Designing a minibinder against a Rieske protein

The target, a Rieske (2Fe-2S) protein from a Bdellovibrionales bacterium: MPNFVKVAELDELNENAGLMVELEGEQVAIFLVDGKPLAVQDKCPHRGAPLSEGQRTGTVVRCPWHAAKFDLVTGKVLNPPARRDLHCYKAETRADGVYLSLERDATSNESSS

The starting binder, 90 residues long: MKVLKLKITDMRKEREKDEEGRDEVVLVISSEYIDENGEERKGGEISFVFRVEDDKYIYDPEFKYTAEDREIVKFILENYGEEIYKFLNQ

Predicted structure:
């Protein structure tokens, strides 16, 4: 089983804004979308802007600096100026908090079994 | 989706380097538009990338957009080219 680490309290995560946390020295943005946590790298691949501060609409986040857009479910870049997809992290909400997987090779937030 | 009418509400630009270190300008445009159903909508921020060559701005057509954003981009490029040109040269 992948190891999960608690990274935040449940009340830090809401539908209105992204949450930045650190996982083993990497910055991760977590978004709550229809009750499901979606986690991606926080640094925009273009110039490193904090995606957790970006505007979210549904499963799409817009980078706050240059308006690049990304699909939070797949990590795929959707609009310029970014040209690379996001690294995704597995995330869970549990009764006592928000958890991220320590596995480093996730490439999407799609469910896996 | 189809854009019937559109108004640019903001433009900003930033000079950047691409991943190969070449000069680019990122133009970010906000808009309000009327969709095919006559409803007012906000276009949100949409970025356009220009390469900078010999002090000229050359639009990079290789970027892709979502289907919705593509209609807004098309309208802006077809109807606001001169305003963009003037803004880039400020």

The site is mostly loops: target P45 to R47, P64 to H66 and L78 to R84, with R62, A67 and K69 on strands. The binder meets it with its own strands, loops and first helix. All structures and outcomes here are computed, and none has been tested by experiment.

Every mutation is in the binder. Each mutant is built on and compared with the baseline, the best design so far.

1. S47L replaces a serine on binder strand 4 that grazes target H66, A67, P80 and P81. If this mutation is made, the binder is predicted to bind far worse. No reliable pose emerges, perhaps because leucine is too bulky for the space between these target loops.

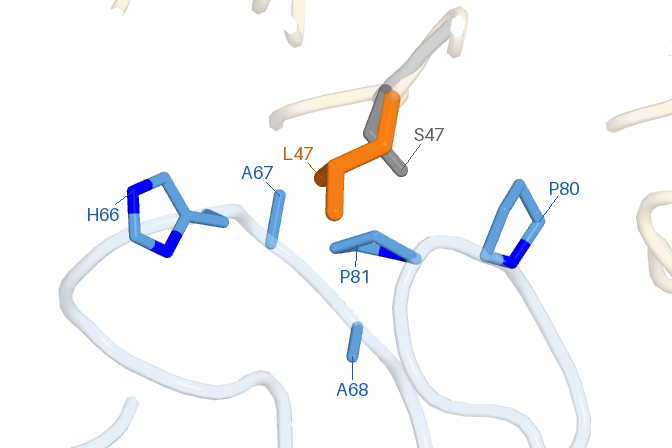
S47L overlaid on the earlier pose near target H66, A67, P80 and P81, with the old side chain gray, the new one orange and target residues blue. Only one of the repeated predictions is pictured each time, with dashes for its possible hydrogen bonds; a bond that most other predictions lack is treated as absent in the text.

2. E14D+Y65F shortens a strand 1 glutamate that hydrogen-bonds to and rests against target H66, and removes the hydroxyl from a loop tyrosine lying on target N79 and P80. Note that the pair is expected to weaken the complex greatly. The binder cannot be placed with confidence. Lost reach or the lost hydroxyl could be responsible.

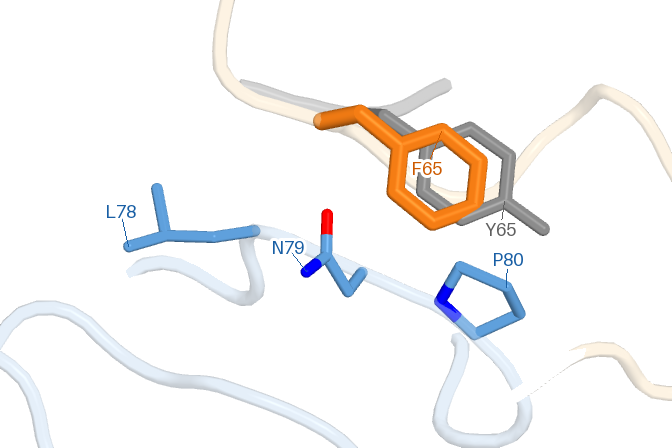
Y65F overlaid on the earlier pose, with target L78, N79 and P80.

3. Y65L changes only that tyrosine, the binder's cover for target N79 and P80. The mutant, modelled with the target, is seemingly a far weaker binder, with no dependable pose. Aromatic rings stack well on proline, and leucine probably cannot supply the same flat face.

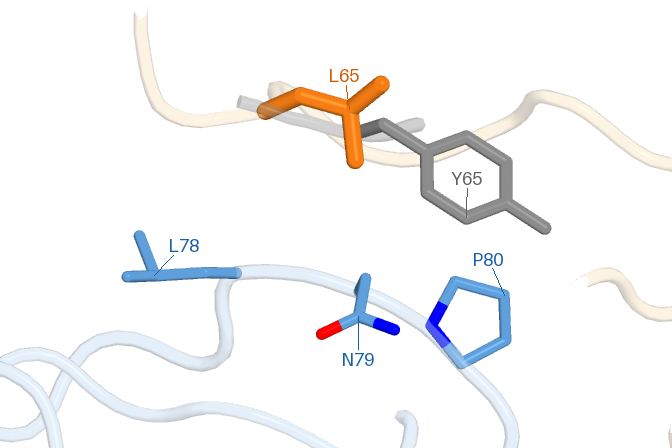
Y65L beside target L78, N79 and P80.

4. K17I+F48L alters a strand 1 lysine that brushes target R47 and a strand 4 phenylalanine with no lasting target contact. With both mutations, the binder is predicted to bind far better, and this becomes the baseline. Binder I17 still only brushes target R47 and L48 makes no lasting contact, so these contacts do not explain the gain. Removing a positive charge near arginine may help, as may better packing within the binder.

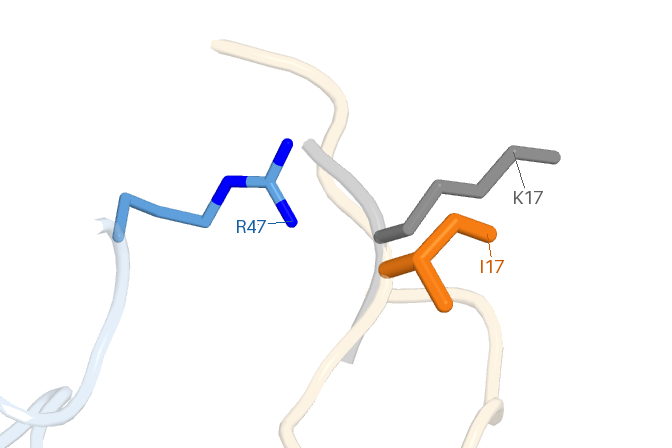
K17I beside target R47.

5. S47N+F63Q replaces the serine, which in the new baseline hydrogen-bonds to the backbone of target H66, and a loop phenylalanine lying against target P80, P81 and R83. The pair is expected to weaken the complex severely. No trustworthy pose is found. Asparagine may crowd the site and glutamine lacks a ring to cover the prolines, but the effects cannot be separated.

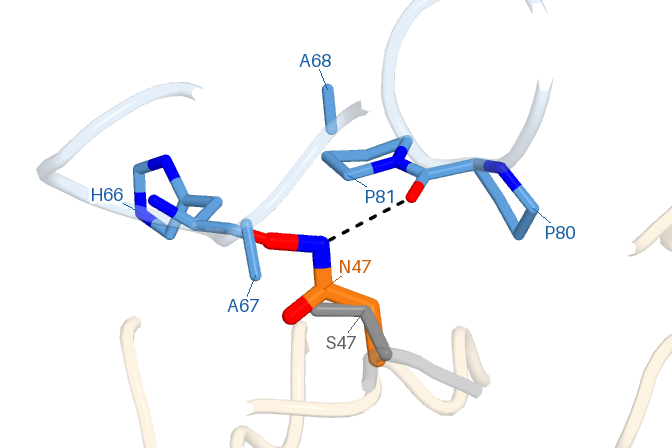
S47N among target H66, A67, A68, P80 and P81.

6. Y65R puts arginine in place of the tyrosine on target N79 and P80. In the model, this mutant appears to be a much weaker binder. The arginine hydrogen-bonds to target N79 and still touches P80, but binder T66 loses its backbone hydrogen bond to N79. The tyrosine ring may help hold this binder loop in place.

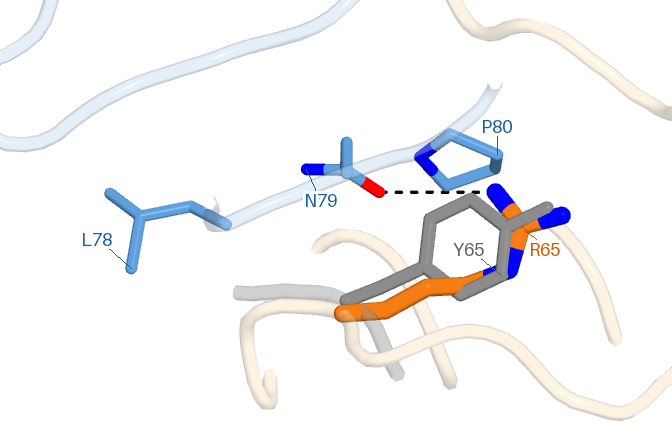
Y65R beside target L78, N79 and P80.

7. S30A+L48F changes a strand 2 serine and restores the strand 4 phenylalanine; neither old residue contacts the target steadily. If both are made, predicted binding is worse. The new residues make no steady contact either. Binder E16 moves its hydrogen bond from target H66 to H46, while binder E24 leaves H46 for a salt bridge with target R83. The result hints that L48 is useful, though S30A may be the cause.

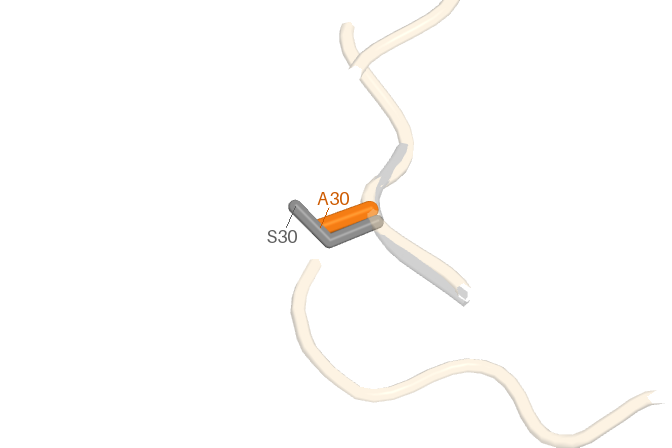
S30A, with no target residue close enough to draw.

8. E19K+V26A reverses the charge of a loop glutamate that lies against target R83 and R84 and forms a salt bridge with R84. It also trims a strand 2 valine resting on target H66 and P81. Together these are expected to weaken the complex. Binder K19 loses steady contact, and A26 only skims target H66. Charge repulsion and lost packing are both plausible causes.

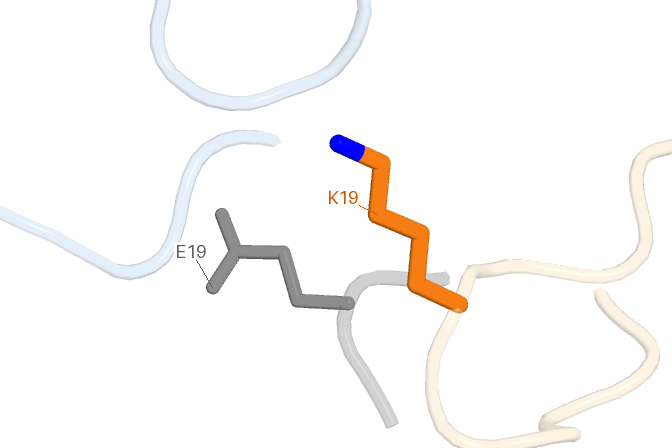
E19K, with the old binder overlaid on the new pose and no target residue close enough to draw.

9. K64L replaces a loop lysine in light contact with target L78, N79 and P80. The modelled mutant is seemingly a weaker binder. Leucine touches the same residues just as lightly, and binder E24 switches from target H46 to R83. The contacts offer no clear explanation.

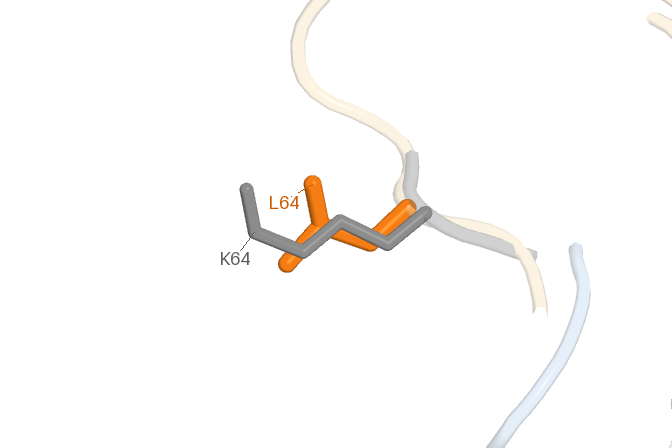
K64L, with no target residue close enough to draw.

10. E19H changes only the glutamate that lies on target R83 and pairs with R84. With histidine here, the binder is predicted to bind worse. It keeps contact with target R83 but loses R84, probably because a mostly neutral ring cannot replace the salt bridge.

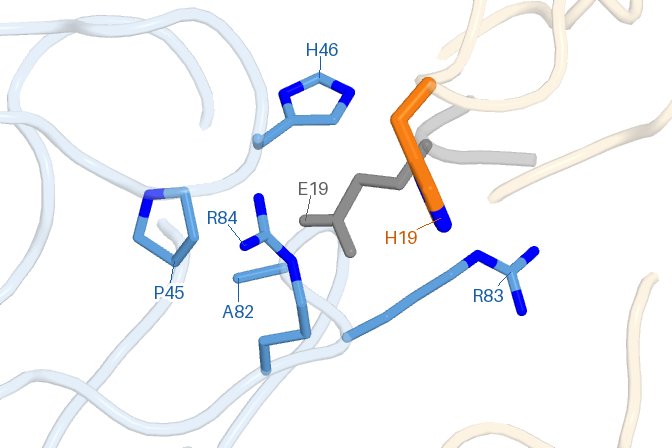
E19H near target H46, R83 and R84.

11. E14A+E19V removes the glutamate that hydrogen-bonds to target H66 and the one paired with target R84. Note that the complex is expected to be far weaker. Binder A14 hardly reaches target H66, and V19 has no lasting contact. Neither can form the old polar bond, and either loss may contribute.

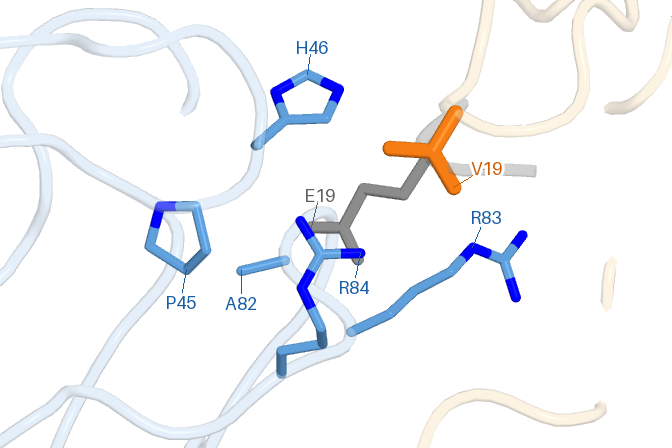
E19V near target H46, R83 and R84.

12. S47A removes the serine hydroxyl that hydrogen-bonds to the backbone of target H66. Modelled with the target, this mutant is seemingly a stronger binder, and it becomes the baseline. Alanine lightly touches target H66, A67, P80 and P81. Binder E16 gains a hydrogen bond to target H46, and binder E24 trades H46 for a salt bridge with target R83. Together with the leucine and asparagine results, this suggests that small size matters more here than hydrogen bonding.

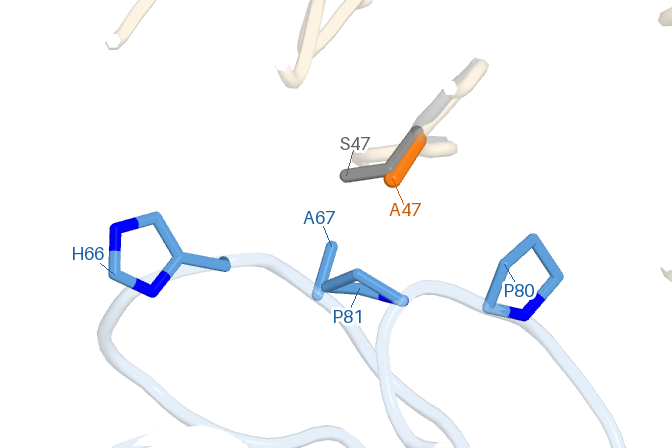
S47A among target H66, A67, P80 and P81.

13. K64V again replaces the lysine that grazes target L78, N79 and P80. If it is made, the binder is predicted to bind worse. The light contacts are unchanged. As with leucine, a hydrophobic side chain finds no extra packing, and lysine may simply suit the binder's loop better.

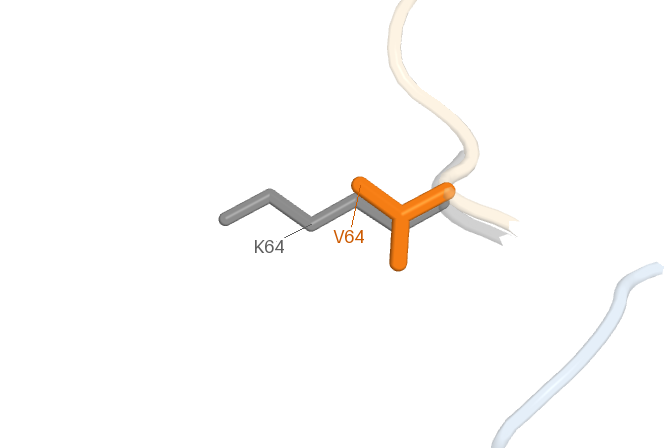
K64V, with no target residue close enough to draw.

14. E19Q+R22D neutralizes the glutamate paired with target R84 and replaces a strand 2 arginine close to the like-charged target R83. The pair is expected to leave the complex about as strong as before, and the baseline stays. Binder Q19 only brushes target P45 and R84, and D22 has no steady contact. Relief of repulsion may offset the lost salt bridge, or glutamine may simply be tolerated.

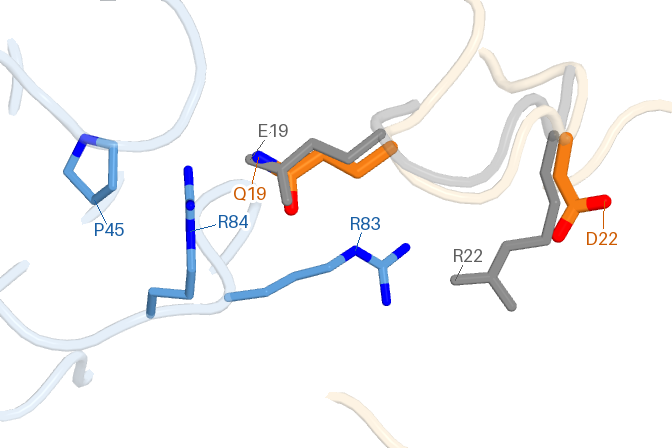
E19Q+R22D near target P45, R83 and R84.

15. R12Y+Y65L replaces a strand 1 arginine that hydrogen-bonds to the backbone of target W65, along with the tyrosine on target N79 and P80. The mutant appears in the model to be a far weaker binder, and its pose is uncertain. Y65L alone had that effect earlier, so little can be concluded about R12Y.

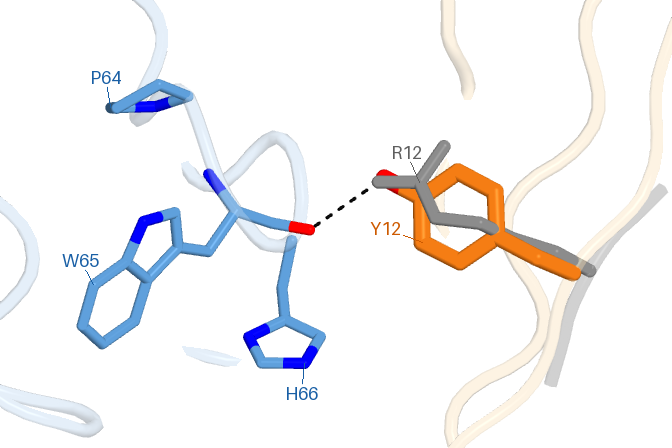
R12Y near target P64, W65 and H66.

16. E16A+K64Y removes a strand 1 glutamate that lies against target H46 and R47, hydrogen-bonding to the first and forming a salt bridge with the second. It also replaces the lysine grazing target L78, N79 and P80. With both mutations, predicted binding is far worse. Binder A16 loses contact, Y64 still only grazes, and binder E24 takes over the bond to target H46. Losing the glutamate is probably costly, but other replacements of binder K64 also lose ground.

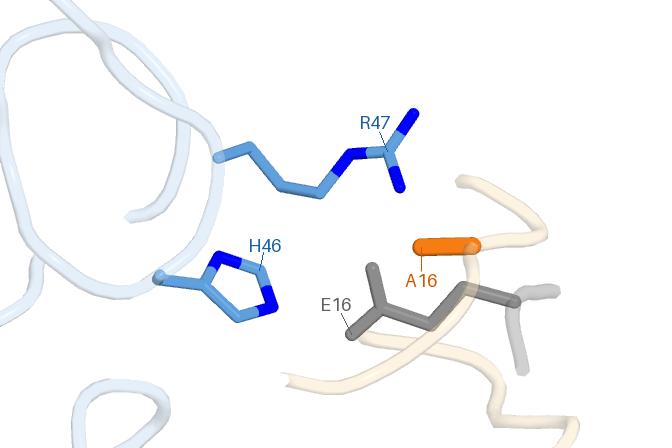
E16A beside target H46 and R47.

17. V49N puts a polar amide in place of a strand 4 valine seated against target P81. This is expected to weaken the complex greatly. Asparagine scarcely touches the proline. Binder E16 loses its hydrogen bond to target H46, and binder E24 its salt bridge with target R83, although binder E19 gains contacts with both. The proline ring likely needs a nonpolar partner.

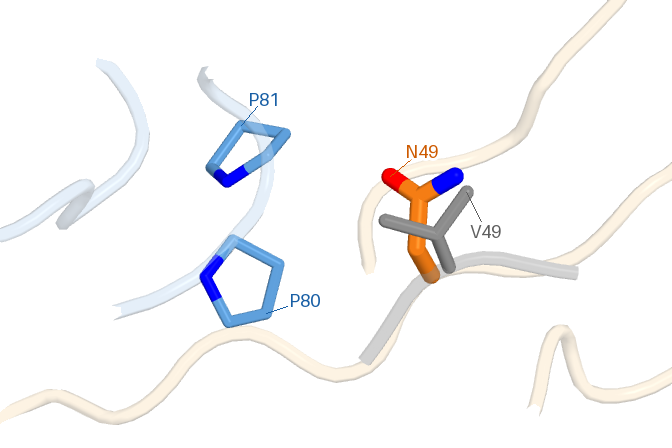
V49N beside target P80 and P81.

The best design carries K17I+S47A+F48L. It is predicted to bind far better than the start, with a confidently modelled interface.

Its sequence: MKVLKLKITDMRKEREIDEEGRDEVVLVISSEYIDENGEERKGGEIALVFRVEDDKYIYDPEFKYTAEDREIVKFILENYGEEIYKFLNQ

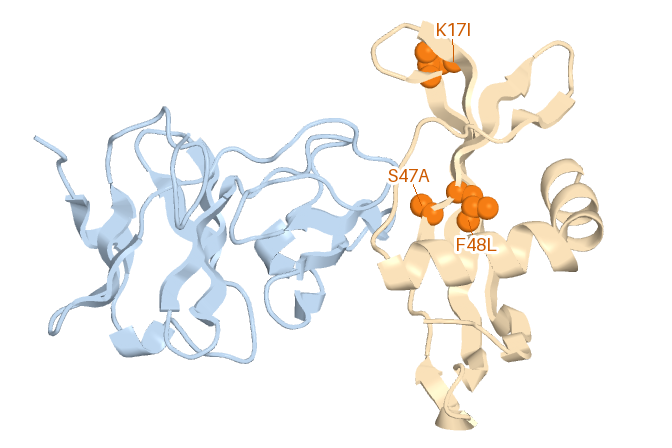
The final complex, with the target pale blue, the binder pale orange and the side chains that differ from the start as orange spheres.

The predictions favor nonpolar cover for target P80 and P81: tyrosine at binder position 65 and valine at 49, both tested alone. Binder F63 and V26 also cover this patch but are changed only in pairs. Binder position 47 does best with alanine, and larger side chains are best avoided there.

Around that patch, the predictions favor acidic partners for the target's histidines and arginines: binder E14 at target H66, E16 at H46 and R47, and E19 at R84. Most of this evidence comes from double mutants, and glutamine at binder 19 is tolerated alongside R22D. The final model also pairs binder D18, E24 and D60 with target R83, and binder D69 with target K69.

At the margins, the predictions favor keeping binder I17 and L48 together and leaving K64 as lysine. Above all, they argue against crowding binder position 47, losing the tyrosine at 65, or making 49 polar.